# Side-chain choices in a minibinder for ribosomal protein S8

The target, ribosomal protein S8 from Chloropicon: MNTFSNFYSRVQNAQRLGDPLVSMPWTHKTWRLAIALKRLKYIEDFEISSKSEKSKGNFKKDFPKILLHLIPGGFSYLKQVSKPSRRVYRKAKDIKIHERPYGSFIVSTNLGLLSCQEAKTMNLGGEVLCEVY

The starting binder, 75 residues long: GKEKELEKKREEILRNVWFDMRRELIRDLIVLEKEAEKTDDIEEHKRVVKKAKKIMNKISKKHEKRAKRKLKKLQ

The predicted pose of the binder on its target:
Amino acid sequence: MNTFSNFYSRVQNAQRLGDPLVSMPWTHKTWRLAIALKRLKYIEDFEISSKSEKSKGNFKKDFPKILLHLIPGGFSYLKQVSKPSRRVYRKAKDIKIHERPYGSFIVSTNLGLLSCQEAKTMNLGGEVLCEVY
Amino acid sequence: GKEKELEKKREEILRNVWFDMRRELIRDLIVLEKEAEKTDDIEEHKRVVKKAKKIMNKISKKHEKRAKRKLKKLQ
Repeated sequence: MNTFSNFYSRVQNAQRLGDPLVSMPWTHKTWRLAIALKRLKYIEDFEISSKSEKSKGNFKKDFPKILLHLIPGGFSYLKQVSKPSRRVYRKAKDIKIHERPYGSFIVSTNLGLLSCQEAKTMNLGGEVLCEVY
Repeated sequence: GKEKELEKKREEILRNVWFDMRRELIRDLIVLEKEAEKTDDIEEHKRVVKKAKKIMNKISKKHEKRAKRKLKKLQ
């Protein structure tokens, strides 16, 4: 089971079960997604597991982790759109506004991870990473 | 009716404040994301994340206050 492709499944499962916390490997992509989700108010917060540094004998076995703090009811749906087996890119003109008022597609642009509304307003295209609502 | 008109005005105020907040956040956060792209050092990433959270909190509070003031004046 791969680390990044599991991000969406782990977060969605935790939210569906009502778990307030979910942990997964810290990667450049996972913390960028966490920033975007927090900025868009879908999650409460996130943090880096710096505590594994105290286990001196476990450094090479304890990969840094990201811990997401979920909001009960903060979203009901989180699914990957662009997958390694099939990437999904959209030009700014082809980006659709999400049909739900509080929903979004998260788009990876050269200005960072933006909602579909933000990307369209700024006339930016990119890779459509996920859908959240 | 008058209530429907008032709700439309509330929505427009919130939408405009939301646009302003988004632009400020994107402007400031892109700089930090580019800093983080230069390295795989976890300590530098922690520093960048801490700065990003400060920026998000500051800008969010600023625009929450703007929204409250504008909605008060709508009465």

The binder laid two helices across the site. Helix 1 ran from target L111, L114, E118 and M122 toward target H28, W31 and R32, passing target R39. Helix 2 met target W26, K38, R39 and the strand from D45 to I48.

All structures and binding outcomes were computed, and none was measured. Each design was made from the best so far, the incumbent, and compared with it.

## Helix 1 near target R39 and E118

The substitution F19R scored below the starting design. Binder F19 had only grazed target T121, yet with arginine there the complex could not be modelled reliably. So light a contact did not explain the loss.

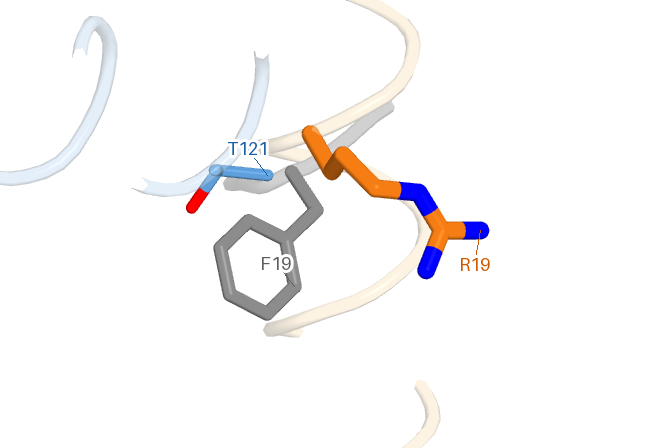
F19R beside target T121, with the old side chain gray, the new one orange and the target blue. Dashes in these pictures mark polar contacts in a single prediction; the discussion ignores those that don't recur across predictions.

With R22Q, computed binding went up sharply, and this design became the incumbent. Binder R22 had rested against target E118, whereas glutamine hydrogen-bonded to both the side chain and backbone of target R39. Binder I26 also reached R39, and binder W18 settled against target L40 and K41. A neutral amide probably approached R39 more easily than another positive charge could.

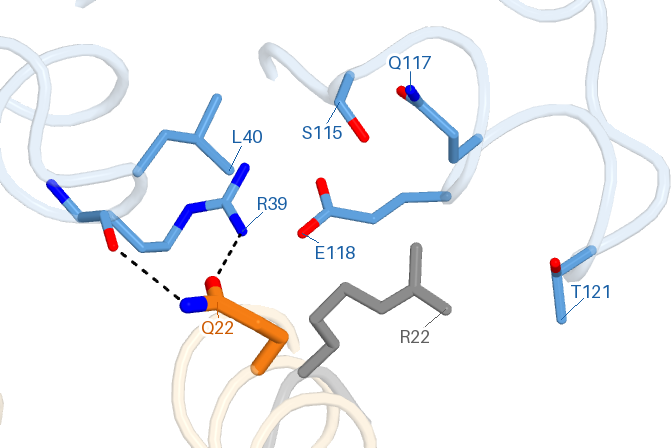
R22Q among target R39, L40, S115, Q117, E118 and T121.

Q22I and I30G together were predicted to be severely damaging. Isoleucine at 22 touched target M122, but the hydrogen bonds to target R39 were gone, and glycine at 30 gave up the contact with target L111. Glycine also tends to destabilize helices. Either substitution could have caused the decline.

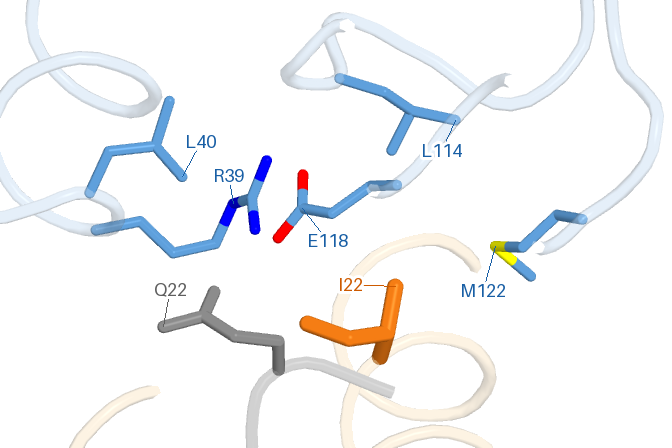
Q22I with target R39, L40, L114, E118 and M122.

## Helix 2 beside target W26

H45W scored far below the incumbent. Binder H45 had lain against target W26. Tryptophan kept that contact and added target P64, so the contacts alone did not account for the result. The larger ring may have disturbed the seating of the helix.

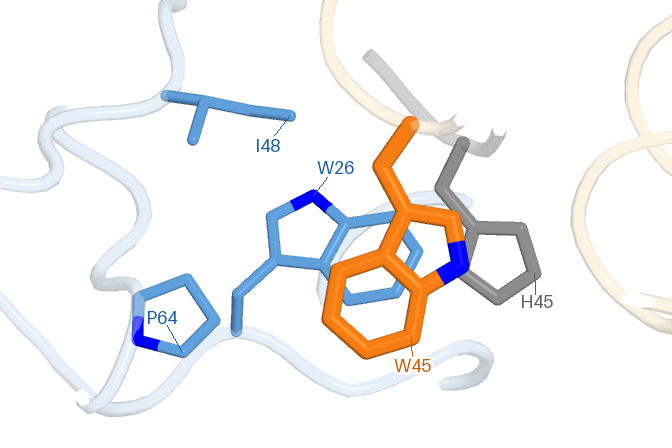
H45W near target W26, I48 and P64.

H45Y was likewise expected to reduce affinity greatly. Where histidine had met target W26, tyrosine left no dependable model of the complex. Taken with tryptophan, this suggested limited room for rings larger than histidine's.

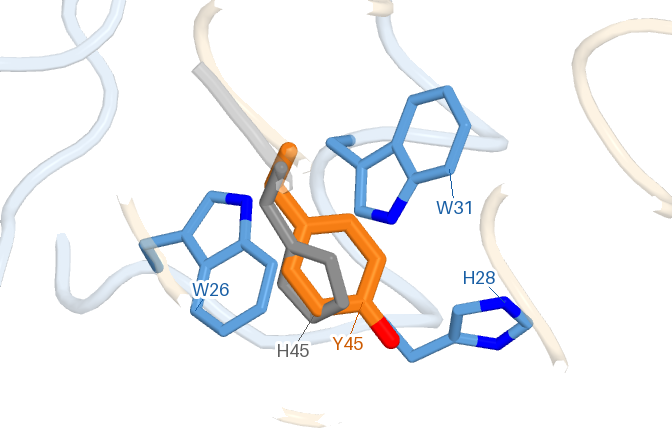
H45Y alongside target W26, H28 and W31.

## The contact faces of both helices

Computed binding went down steeply with I26E and K53R, and the binder could not be placed with confidence. Binder I26 had nestled among target R39, L114, E118 and M122. Binder K53 had formed a salt bridge with target D45 and a hydrogen bond to the backbone of target F46. Burying a carboxylate near E118 was plausibly costly, although the two substitutions were not separated.

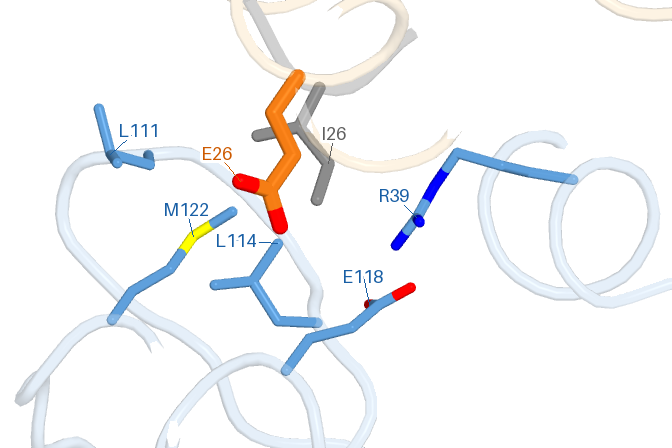
I26E, laid onto the earlier design's pose, with target R39, L111, L114, E118 and M122.

V48L was predicted to be advantageous and joined R22Q in the incumbent. Like valine, leucine at this helix 2 position only brushed target W31. The gains lay nearby: binder D40 and the backbone of binder T39 hydrogen-bonded to target H28, which lost its contact with binder E37, and binder I42 met target I48. The longer side chain may have adjusted how the turn between the helices sat.

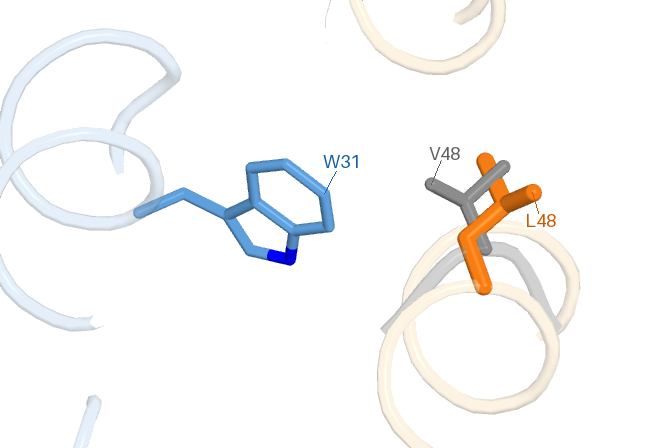
V48L next to target W31.

I26A scored far below this new incumbent and gave no trustworthy bound structure. Alanine presumably could not fill the space that isoleucine had occupied among target R39, L114, E118 and M122. Because this substitution came alone and added no charge, it pointed to a need for hydrophobic bulk.

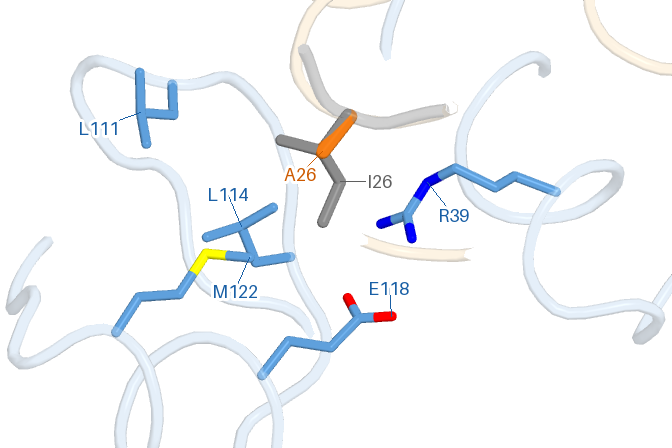
I26A, superimposed on the earlier design's pose, amid target R39, L111, L114, E118 and M122.

R23M was predicted to be tolerated, with essentially no change, and was not kept. On helix 1, binder R23 had skimmed target M122, while methionine lay against both E118 and M122 of the target. Extra contact did not necessarily bring better computed binding.

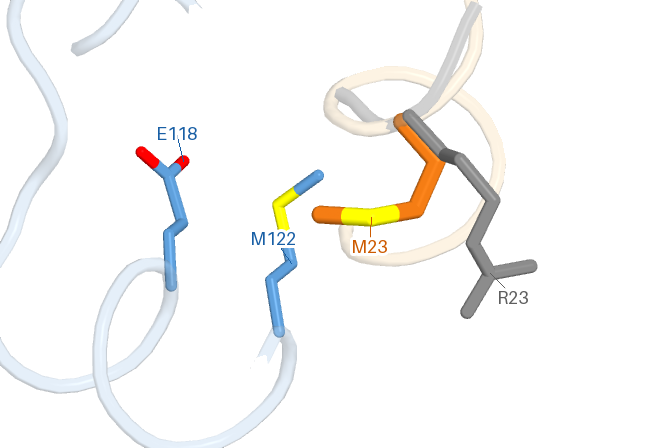
R23M facing target E118 and M122.

## Around the turn between the helices

H45A was expected to hurt binding. Alanine still touched target W26 but lacked the hydrogen bond that histidine made to it in this incumbent. The bonds from binder T39 and D40 to target H28 also vanished. With smaller and larger replacements both disfavored, histidine seemed to offer a suitable combination of size and polarity.

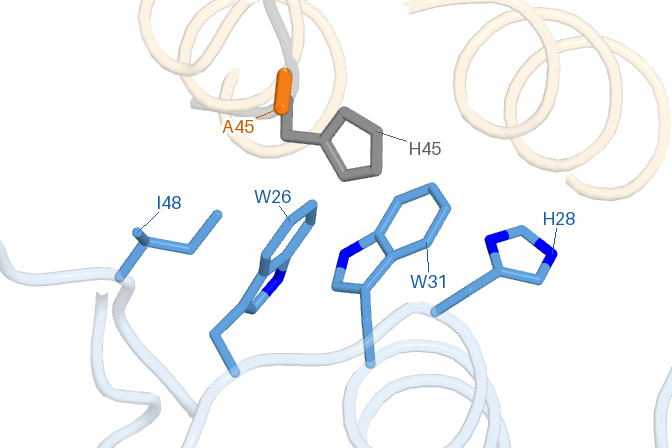
H45A with target W26, H28, W31 and I48.

Computed binding went down markedly with I42Q. Binder I42, at the start of helix 2, had fitted against target W26, I48, S50 and P64. Glutamine retained only W26 and P64, and the turn again lost its hydrogen bonds to target H28. A polar amide was probably a poor match for this largely nonpolar patch.

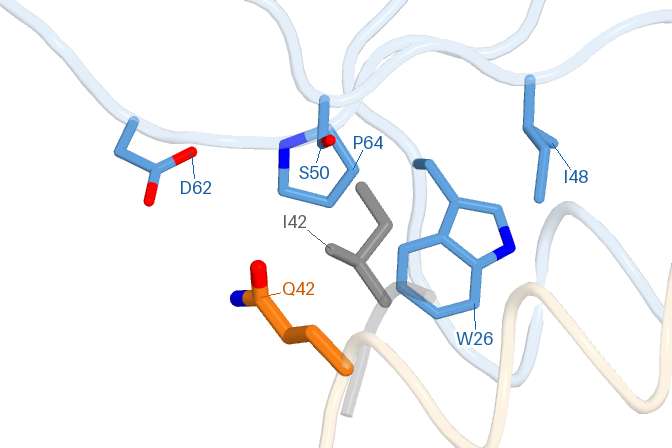
I42Q among target W26, I48, S50, D62 and P64.

D40P, in the turn itself, scored below the incumbent. Aspartate had hydrogen-bonded to target H28, whereas proline made no lasting contact, and the bond from binder T39 disappeared too. Proline has no side-chain acceptor and restricts the backbone, and either property could have mattered.

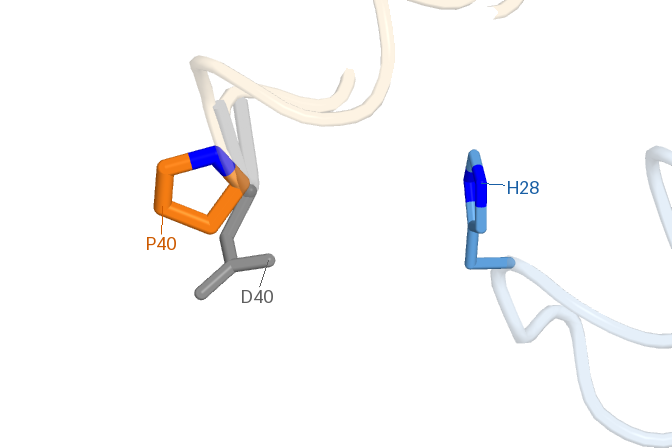
D40P beside target H28.

## Target W31 and the length of helix 1

V49W was expected to reduce affinity. Binder V49, on helix 2, had sat among target W31, F46 and I48. Tryptophan left W31, lay along target F46, E47 and I48, and hydrogen-bonded to the F46 backbone, while binder K53 lost its own bond to that backbone. The bulky indole appeared to gain one interaction at the expense of others.

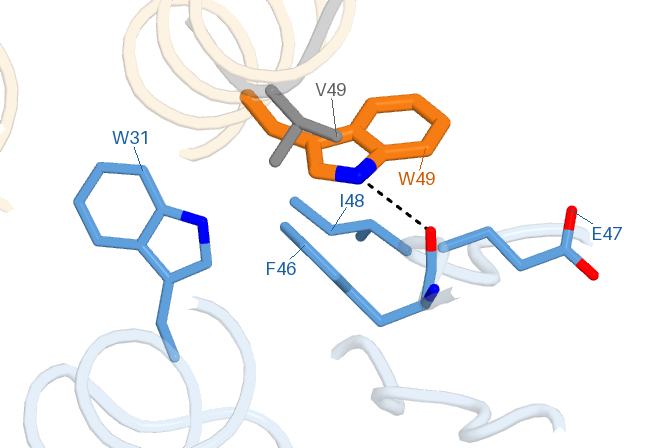
V49W with target W31, F46, E47 and I48.

The pair K34Q and V49T was expected to enhance affinity, and both substitutions entered the incumbent. Binder position 34 had only a glancing contact with target N110, before and after. Threonine at 49, close to valine in size, stayed against target F46, let go of target I48 and hydrogen-bonded to target W31. That bond was a plausible source of the gain, but no design isolated it.

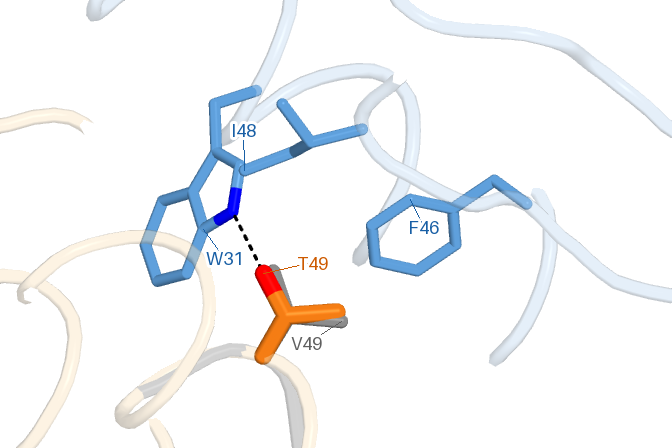
V49T near target W31, F46 and I48.

Q22E with A36H was predicted to be highly damaging. Binder A36 had touched target W31, and histidine added hydrogen bonds to target W26 and H28. Glutamate at 22, however, lost glutamine's bonds to target R39 despite its complementary charge, and binder I26 parted from target L114 and E118. Glutamate cannot donate a hydrogen bond as glutamine does and may have been repelled by E118, though the bulk at 36 could also have been responsible.

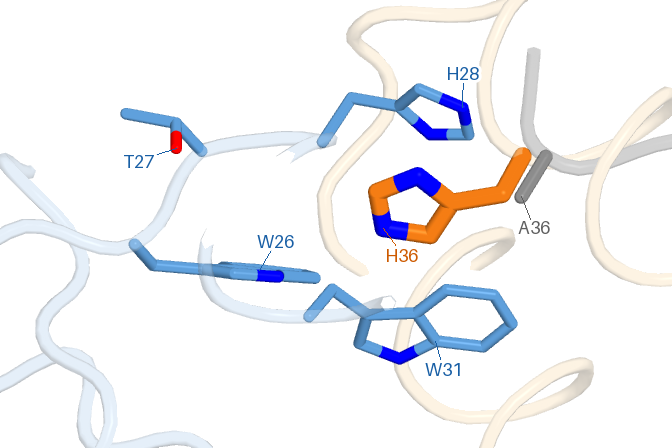
A36H among target W26, T27, H28 and W31.

F19Y combined with A36L scored below the incumbent. Binder F19 had by then come to rest on target Q117, and tyrosine hydrogen-bonded to that residue. Leucine at 36 reached target H28 as well as W31, but binder E33 and L48 both lost contact with W31. Leucine may have crowded its neighbors away, although its effect could not be separated from that of tyrosine.

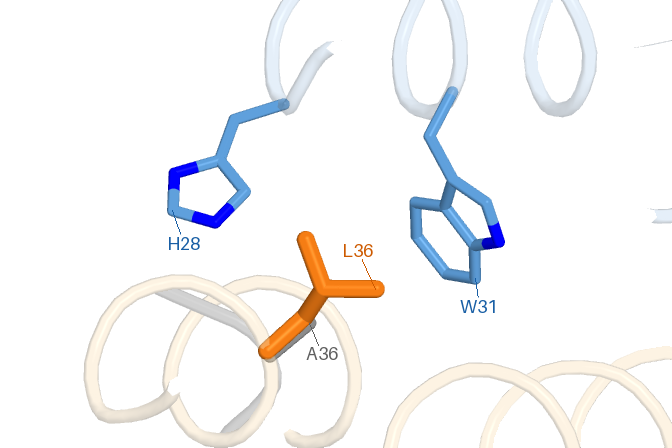
A36L beside target H28 and W31.

## The whole interface

The best design carried R22Q, K34Q, V48L and V49T. It scored far above the start, and its interface was predicted with confidence.

Its sequence: GKEKELEKKREEILRNVWFDMQRELIRDLIVLEQEAEKTDDIEEHKRLTKKAKKIMNKISKKHEKRAKRKLKKLQ

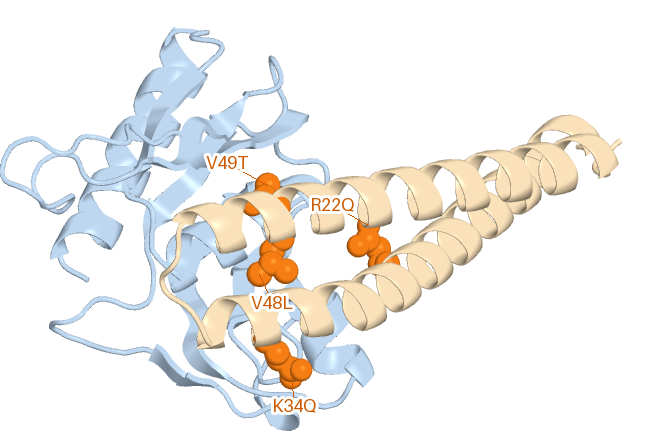
The whole final complex, with the target pale blue, the binder pale orange and the side chains that differ from the start as orange spheres.

On binder helix 1, the predictions favored a neutral amide at 22 to hydrogen-bond with target R39, and isoleucine's hydrophobic bulk at 26 against target L114 and M122. Around the turn, they favored aspartate at 40 for target H28, a nonpolar side chain at 42 and histidine at 45 against target W26. Farther along helix 2, they preferred leucine at 48 and a compact residue at 49, where threonine, tested only together with K34Q, bonded to target W31. Binder K53 kept its salt bridge to target D45 in the best design.

The predictions disfavored arginine at binder positions 19 and 22, alanine at 26 or 45, proline at 40, glutamine at 42 and large aromatic rings at 45 or 49. Glutamate at 22 or 26, glycine at 30 and larger residues at 36 were also suspect, though only from paired substitutions. Several designs gained contacts without gaining computed binding, so a new contact was best judged alongside those it displaced.